# Tuning a minibinder against a VapC toxin

The target is a type II toxin-antitoxin system VapC family toxin from Prosthecobacter sp.: MRVFLDTNILLDVLEQRAPHDADSLNVLQCCGTRGHQVFMAWHSLANVFYIYGLKAGEATARKALQELLQVVTIATVGHEQALRAFTLGFTDLEDALQTVSAESCSAQCIITRNGPDFAASPVPVLTPVEFLLQYP

The starting design is a 66-residue minibinder: SEEEREKEMEKRAKRVVKKMVKEDGDDPPILLRIFVAFFKMGVPLKIAQKMRKLAKKLLKEWKESQ

Predicted complex (target, then binder):
Amino acid sequence: MRVFLDTNILLDVLEQRAPHDADSLNVLQCCGTRGHQVFMAWHSLANVFYIYGLKAGEATARKALQELLQVVTIATVGHEQALRAFTLGFTDLEDALQTVSAESCSAQCIITRNGPDFAASPVPVLTPVEFLLQYP
Amino acid sequence: SEEEREKEMEKRAKRVVKKMVKEDGDDPPILLRIFVAFFKMGVPLKIAQKMRKLAKKLLKEWKESQ
């Protein structure tokens, strides 16, 4: 299946620090075992670099992102997806941009710890725990 | 047999962890690199969970020995 990761799930994977990273790591590992395709938004690359880079340093963040891109694919989006994001009724535009990115790669679900933030999503939304229960 | 395949995979994953910690224990994204290796190898989730715990333990011991 095709699985799309919210920016915060990507941060969980990069930081790999207890207690909140375990379920996010298990989702990705499950995808590797099952042969699911894993996607992220293009703009999440910049957001993750900035946020993680403040914590771990720029050189480490660059190296970590290059490693992550070996197993997570950037969803291809363009101008039309950006215009569509404004039509979805999201409170947070970034979440709308992630949702249109998930649509563009035909993702069957978005993985997030903050389901209510994606209430307007036409793509099914699952927490890491919900995903692991439904697709073990 | 499936049991033999799992035992062989666990042995391989363990060797990867030990080698990577020994050679690259000072590399800041080492845990991510181990995870990426397990993803590419198709390591079953249960084995990957075990080996991630082992990796964290070995990295702690490696750092204390420096």

The site is mostly helical. It combines nonpolar target residues (L14, L25, L28, A64, V71) with polar ones (N26, Q29, Q70) and charged ones (D21, K63, E67). The binder meets it with helices 2 and 3 and the adjoining loops. All structures and outcomes here are computed, not measured.

Each step mutates the best design so far. Residues belong to the binder unless identified as the target's.

## Step 1

In helix 2, R33 lies against target E67, near the like charge of target K63. In helix 3, Q49 hydrogen-bonds to target N26. What does R33->I/Q49->M do?

Prediction: Predicted affinity falls, so the starting design stays. I33 has no lasting contact, and M49 touches target N26 without the hydrogen bond. Either loss could be responsible.

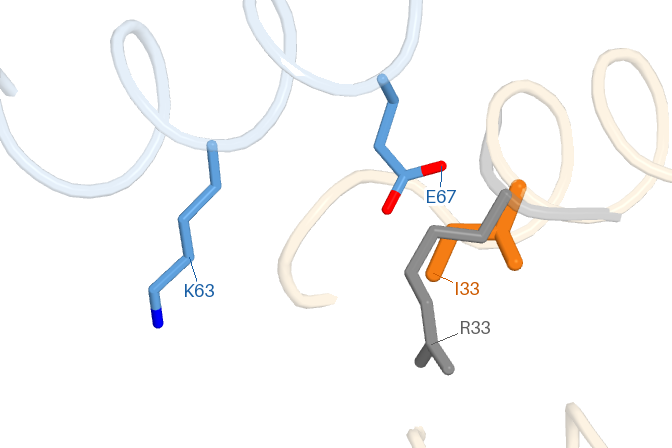
R33->I beside target K63 and E67, with the old side chain gray, the new one orange and target residues blue. In every panel, a dashed line is a polar contact in that particular model; the text counts only contacts that most of the models share.

## Step 2

L32 in helix 2 touches target L14, A64 and E67, while K40 hydrogen-bonds to target Q70. L45 in helix 3 meets target N26 and Q29. How does L32->F/K40->I/L45->F fare?

Prediction: It is a poorer predicted binder and is dropped. F32 newly reaches target V13 and L68, and F45 reaches target C30 and T33, but I40 cannot keep the hydrogen bond. Added nonpolar bulk apparently does not ensure a better fit.

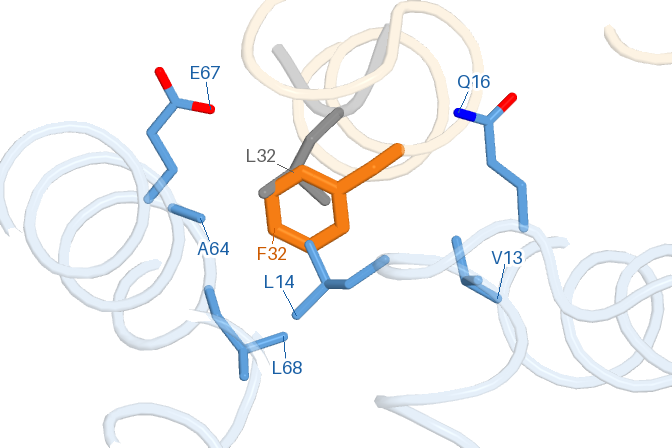
L32->F among target V13, L14, A64, E67 and L68.

## Step 3

What if the same leucines, L32 by target L14 and A64 and L45 by target N26 and Q29, undergo L32->M/L45->M?

Prediction: The variant comes out far behind in the prediction. M32 trades target A64 for L68, and M45 adds target C30. Flexible methionine may cost more to hold in place, though the contacts hardly explain so large a drop.

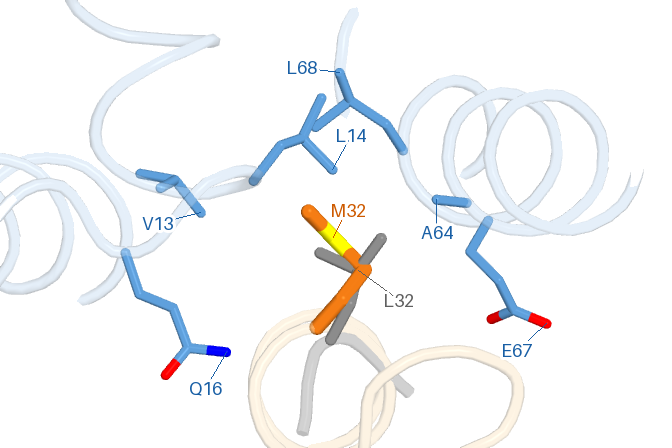
L32->M near target L14, A64, E67 and L68.

## Step 4

P44, in the loop between helices 2 and 3, only grazes target T33. What follows from P44->L?

Prediction: The mutation is predicted to weaken binding greatly, and the binder can no longer be placed reliably on the target. Proline restricts the backbone and may help set this turn, but no contacts are available to support that idea.

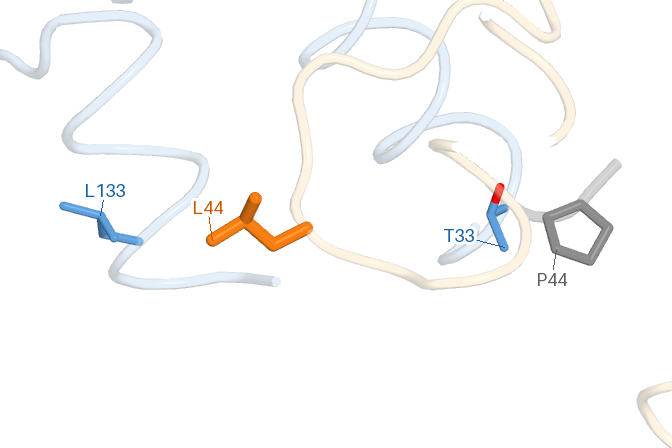
P44->L laid onto the earlier design's pose, near target T33 and L133.

## Step 5

R33 rests on target E67, close to positively charged target K63. What is the effect of R33->K, which keeps the charge?

Prediction: Predicted affinity rises, making this the best design so far. K33 still meets target E67 without the close approach to target K63, and D27 gains a hydrogen bond to target T60. Reduced repulsion is a plausible reason.

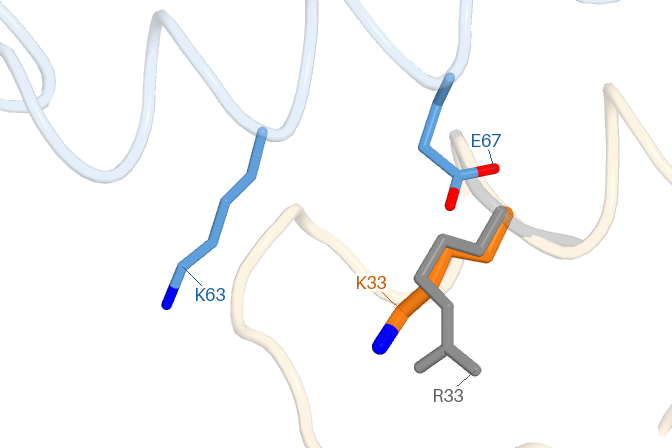
R33->K with target K63 and E67.

## Step 6

Loop residue P29 now only brushes target Y52 and T60. The backbone of F38 in helix 2 hydrogen-bonds to target Q29, and Q49 bonds to target N26. How does P29->V/F38->L/Q49->E compare?

Prediction: It is a better predicted binder, and all three mutations are kept. V29 settles against target K63 and A64, while L38 and E49 preserve the hydrogen bonds. L31 gains a backbone hydrogen bond with target Q16, and the links from R52 to target N26 and K56 to target D21, present at the start, return. Closer loop packing may help, but no mutation is tested alone.

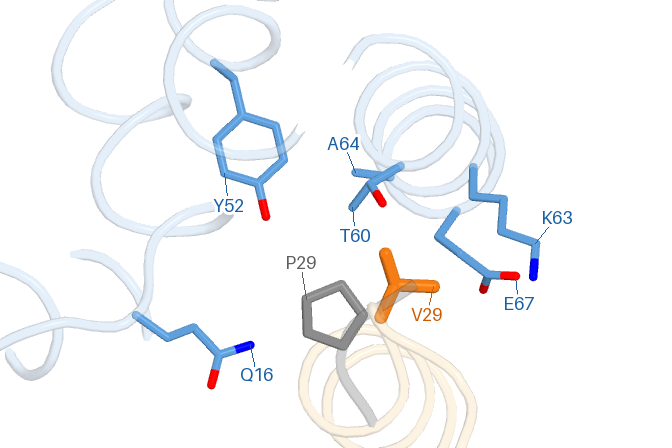
P29->V near target Y52, T60, K63 and A64.

## Step 7

F39 in helix 2 covers target L28, G32 and V71, and A48 in helix 3 touches target Q29. What happens with F39->I/A48->L?

Prediction: The pair is expected to reduce affinity sharply and is discarded. I39 meets target L28, Q29 and V71 but misses target G32. L48 still touches target Q29, and the K56 salt bridge disappears. A flat ring may suit the space over glycine better, or leucine may crowd position 48.

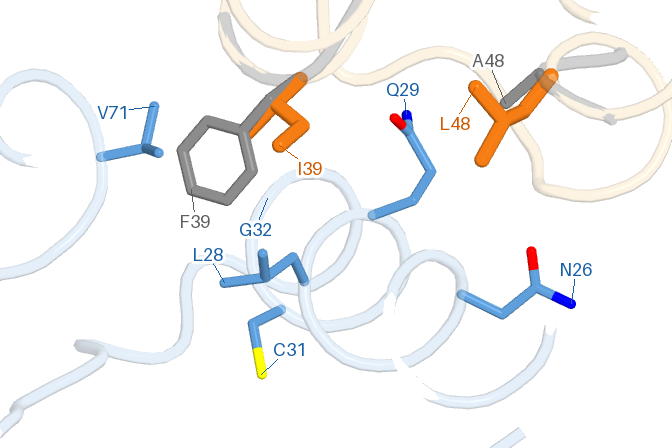
F39->I/A48->L around target L28, Q29, G32 and V71.

## Step 8

F39 lies over target L28, G32 and V71. In helix 3, R52 touches target L25 and hydrogen-bonds to target N26, while K56 forms a salt bridge with target D21. Where does F39->L/R52->M/K56->E land?

Prediction: It comes out far behind in the prediction. L39 loses target G32, and neither M52 nor E56 holds a steady contact. Removing polar links and placing a negative charge near target D21 probably hurts, though the lost ring may contribute too.

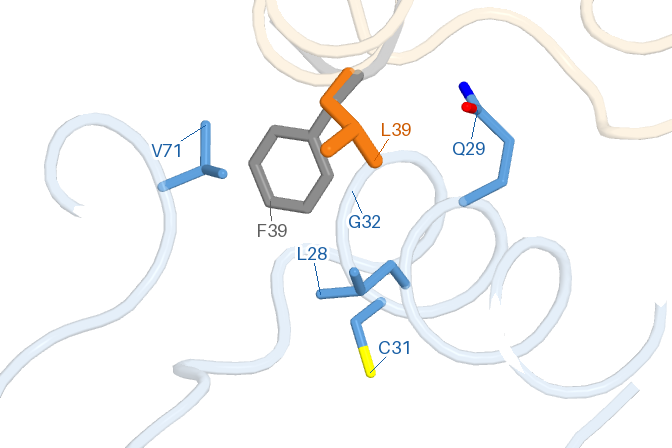
F39->L beside target L28, Q29, G32 and V71.

## Step 9

V36, in the middle of helix 2, nestles against target E67, Q70 and V71. What does V36->Q bring?

Prediction: Predicted affinity falls steeply, so valine stays. Q36 hydrogen-bonds to the backbone of target E67, but both it and K40 lose their packing against target Q70. The new bond probably cannot repay the cost of burying a longer, polar side chain.

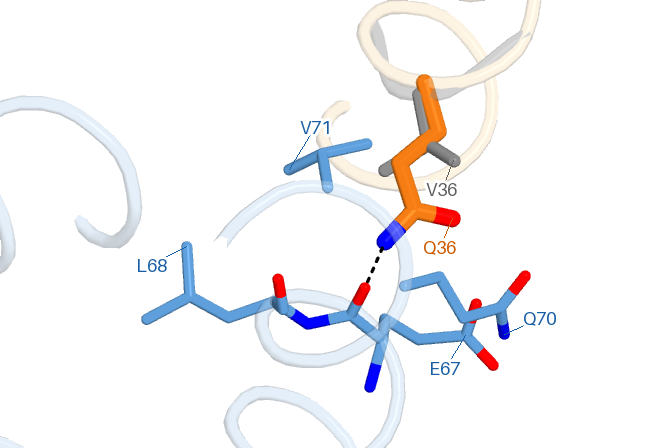
V36->Q among target E67, L68, Q70 and V71.

## Step 10

F35 in helix 2 contacts target V13, L25 and L28, and L45 contacts target N26 and Q29. What is the result of F35->A/L45->Y?

Prediction: The pair is expected to enhance affinity and gives the new best design so far. A35 scarcely reaches the target, while Y45 keeps leucine's partners and adds target L132. F39 gains a backbone hydrogen bond with target Q29. Tyrosine's reach may help, or less bulk at 35 may let helix 2 settle; the two effects cannot be separated.

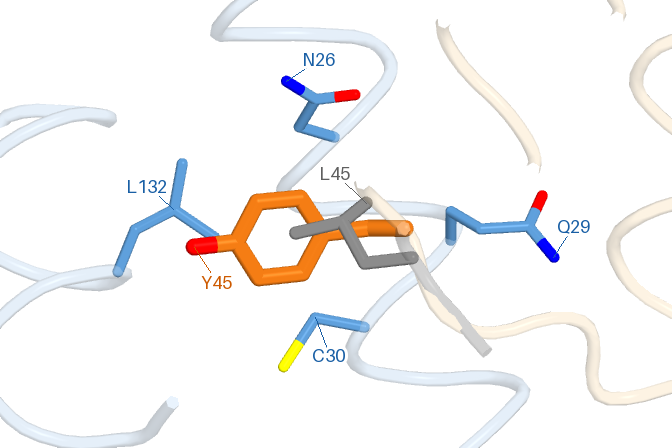
L45->Y with target N26, Q29, C30 and L132.

## Step 11

Loop residue P28 skims target T60, F39 covers target L28, G32 and V71, and Y45 meets target N26, Q29 and L132. How does P28->E/F39->L/Y45->N turn out?

Prediction: This is a poorer predicted binder and is set aside. E28 remains peripheral, and L39 keeps phenylalanine's partners. N45 hydrogen-bonds to the backbone of target N26 and C30 but gives up target L132. Smaller side chains may fill the two aromatic sites less well.

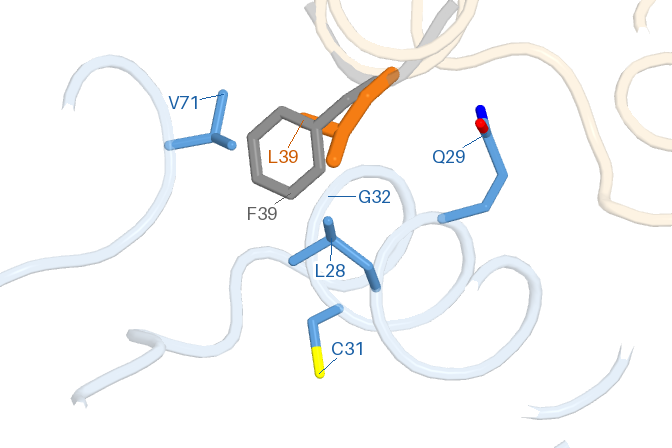
F39->L near target L28, Q29, C31, G32 and V71.

## Step 12

P44 makes only glancing contact with target Q29 and T33. What does P44->Y change?

Prediction: Predicted affinity is about the same, and proline is retained. Y44 just brushes target T33, adding little to the interface. Proline's rigidity is evidently not essential in this design, which leaves the earlier result with leucine unexplained.

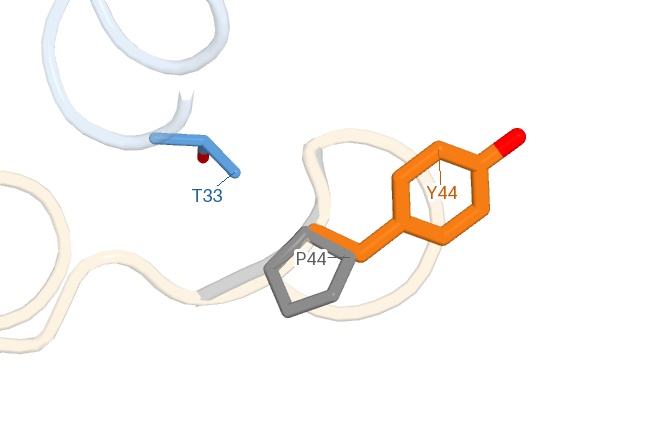
P44->Y next to target T33.

## Step 13

L32 sits against target L14, A64 and E67, K33 against target E67, and Y45 against target N26, Q29 and L132. What comes of L32->E/K33->S/Y45->L?

Prediction: These mutations are predicted to weaken binding greatly. E32 keeps target L14 and hydrogen-bonds to target Y52, but leaves target A64 and E67. S33 bonds to target E67, and L45 loses target L132. A charge in a largely nonpolar spot is a likely cost, though it is not isolated here.

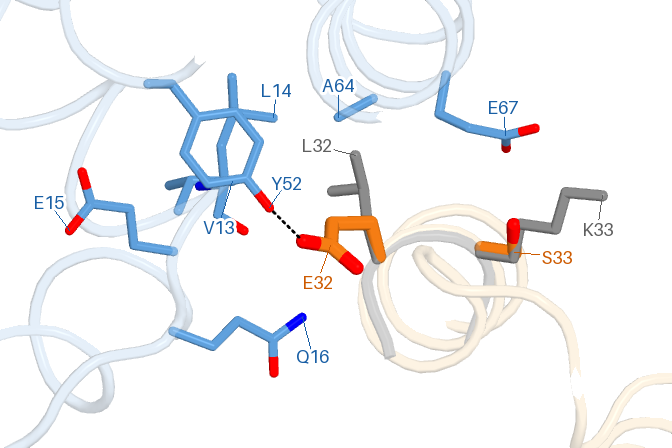
L32->E/K33->S near target L14, Y52, A64 and E67.

## Step 14

K33 touches target E67, F39 spans target L28, G32 and V71, and Y45 extends to target L132. How does K33->R/F39->Y/Y45->L perform?

Prediction: It comes out behind in the prediction. R33 and Y39 keep the existing contacts, but L45 misses target L132, and V36 slips off target E67 and Q70. The reversals at 33 and 45 could explain the decline without any penalty from Y39.

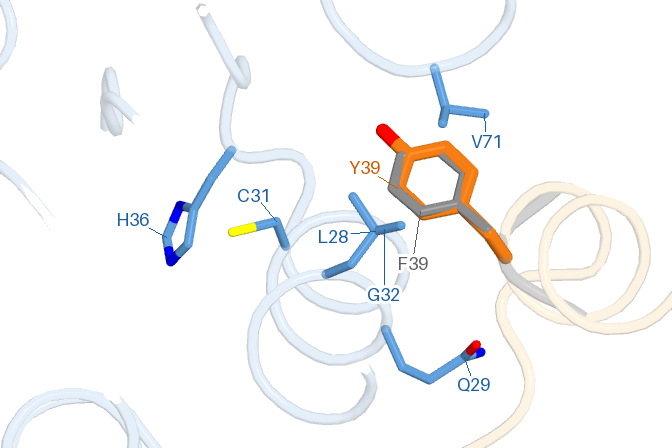
F39->Y beside target L28, Q29, G32 and V71.

## Step 15

L32 contacts target L14, A64 and E67, F39 contacts target L28, G32 and V71, and R52 engages target L25 and N26. What about L32->Y/F39->W/R52->M?

Prediction: The variant is a much poorer predicted binder, with no dependable bound arrangement. Larger rings may overfill the interface, and methionine cannot supply arginine's hydrogen bond, but both explanations are conjecture.

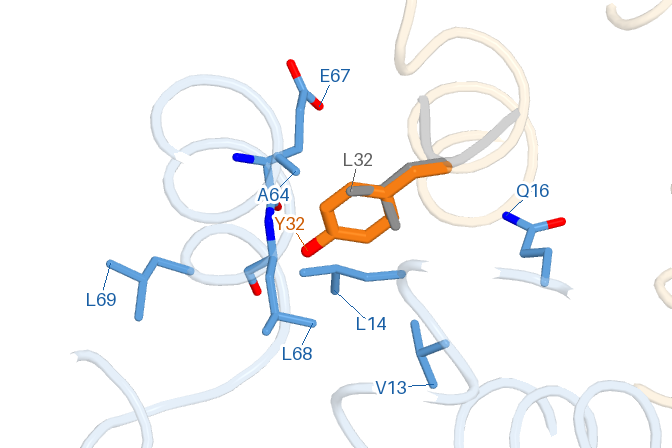
L32->Y laid onto the earlier design's pose, near target L14, A64, E67 and L68.

## Step 16

K33 lies alongside target E67. What happens with K33->Y?

Prediction: Predicted affinity holds roughly level, and lysine stays. Y33 also rests on target E67, while V29 gains target T60 and V36 loses target Q70. This position apparently does not require a positive charge.

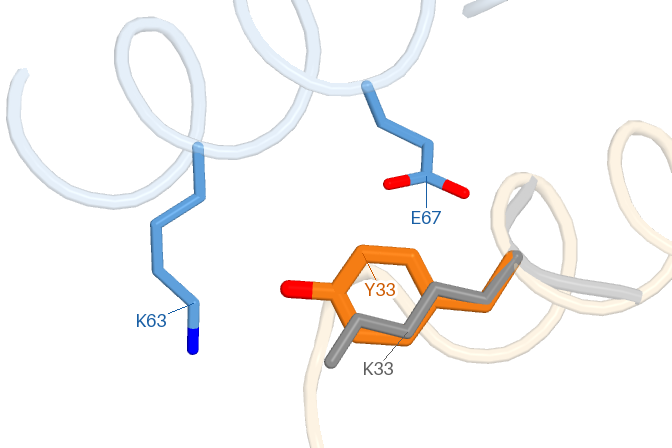
K33->Y with target K63 and E67.

## What does this target want from a binder?

The best design overall comes from step 10: SEEEREKEMEKRAKRVVKKMVKEDGDDPVILLKIAVALFKMGVPYKIAEKMRKLAKKLLKEWKESQ

It carries P29->V/R33->K/F35->A/F38->L/L45->Y/Q49->E and is a far better predicted binder than the start, with a confidently modelled interface.

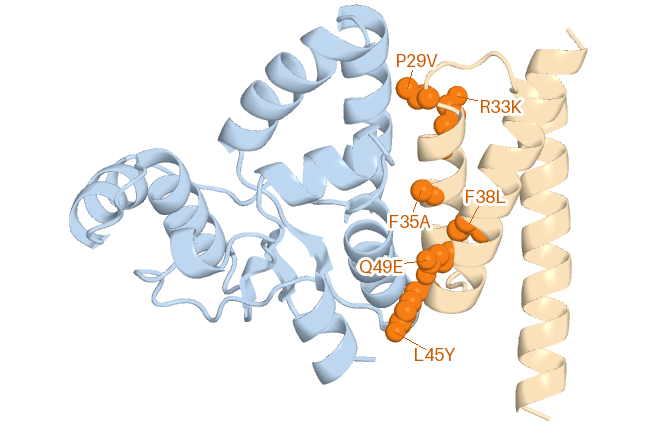
The final complex, with the target pale blue, the binder pale orange and side chains that differ from the start as orange spheres.

The predictions favor a nonpolar face on helix 2: leucine at 32 against target L14 and A64, compact valine at 36 against target Q70 and V71, and phenylalanine at 39 over target L28 and G32. Of these, only position 36 is tested alone. Valine at 29 extends this face, and a small residue at 35 is favored together with tyrosine at 45, which reaches target L132.

Around that core, the favored design pairs D27 with target K63, K56 with target D21, K40 with target Q70, and E49 and R52 with target N26. Backbone hydrogen bonds from L38, F39 and V43 hold target Q29. At 33, lysine is preferred to arginine, and tyrosine does about as well as lysine.

The predictions argue against glutamine at 36 and leucine at 44. They also disfavor every tested combination that replaces L32 or F39, or puts a nonpolar side chain at 40, 49 or 52, even when new contacts appear elsewhere.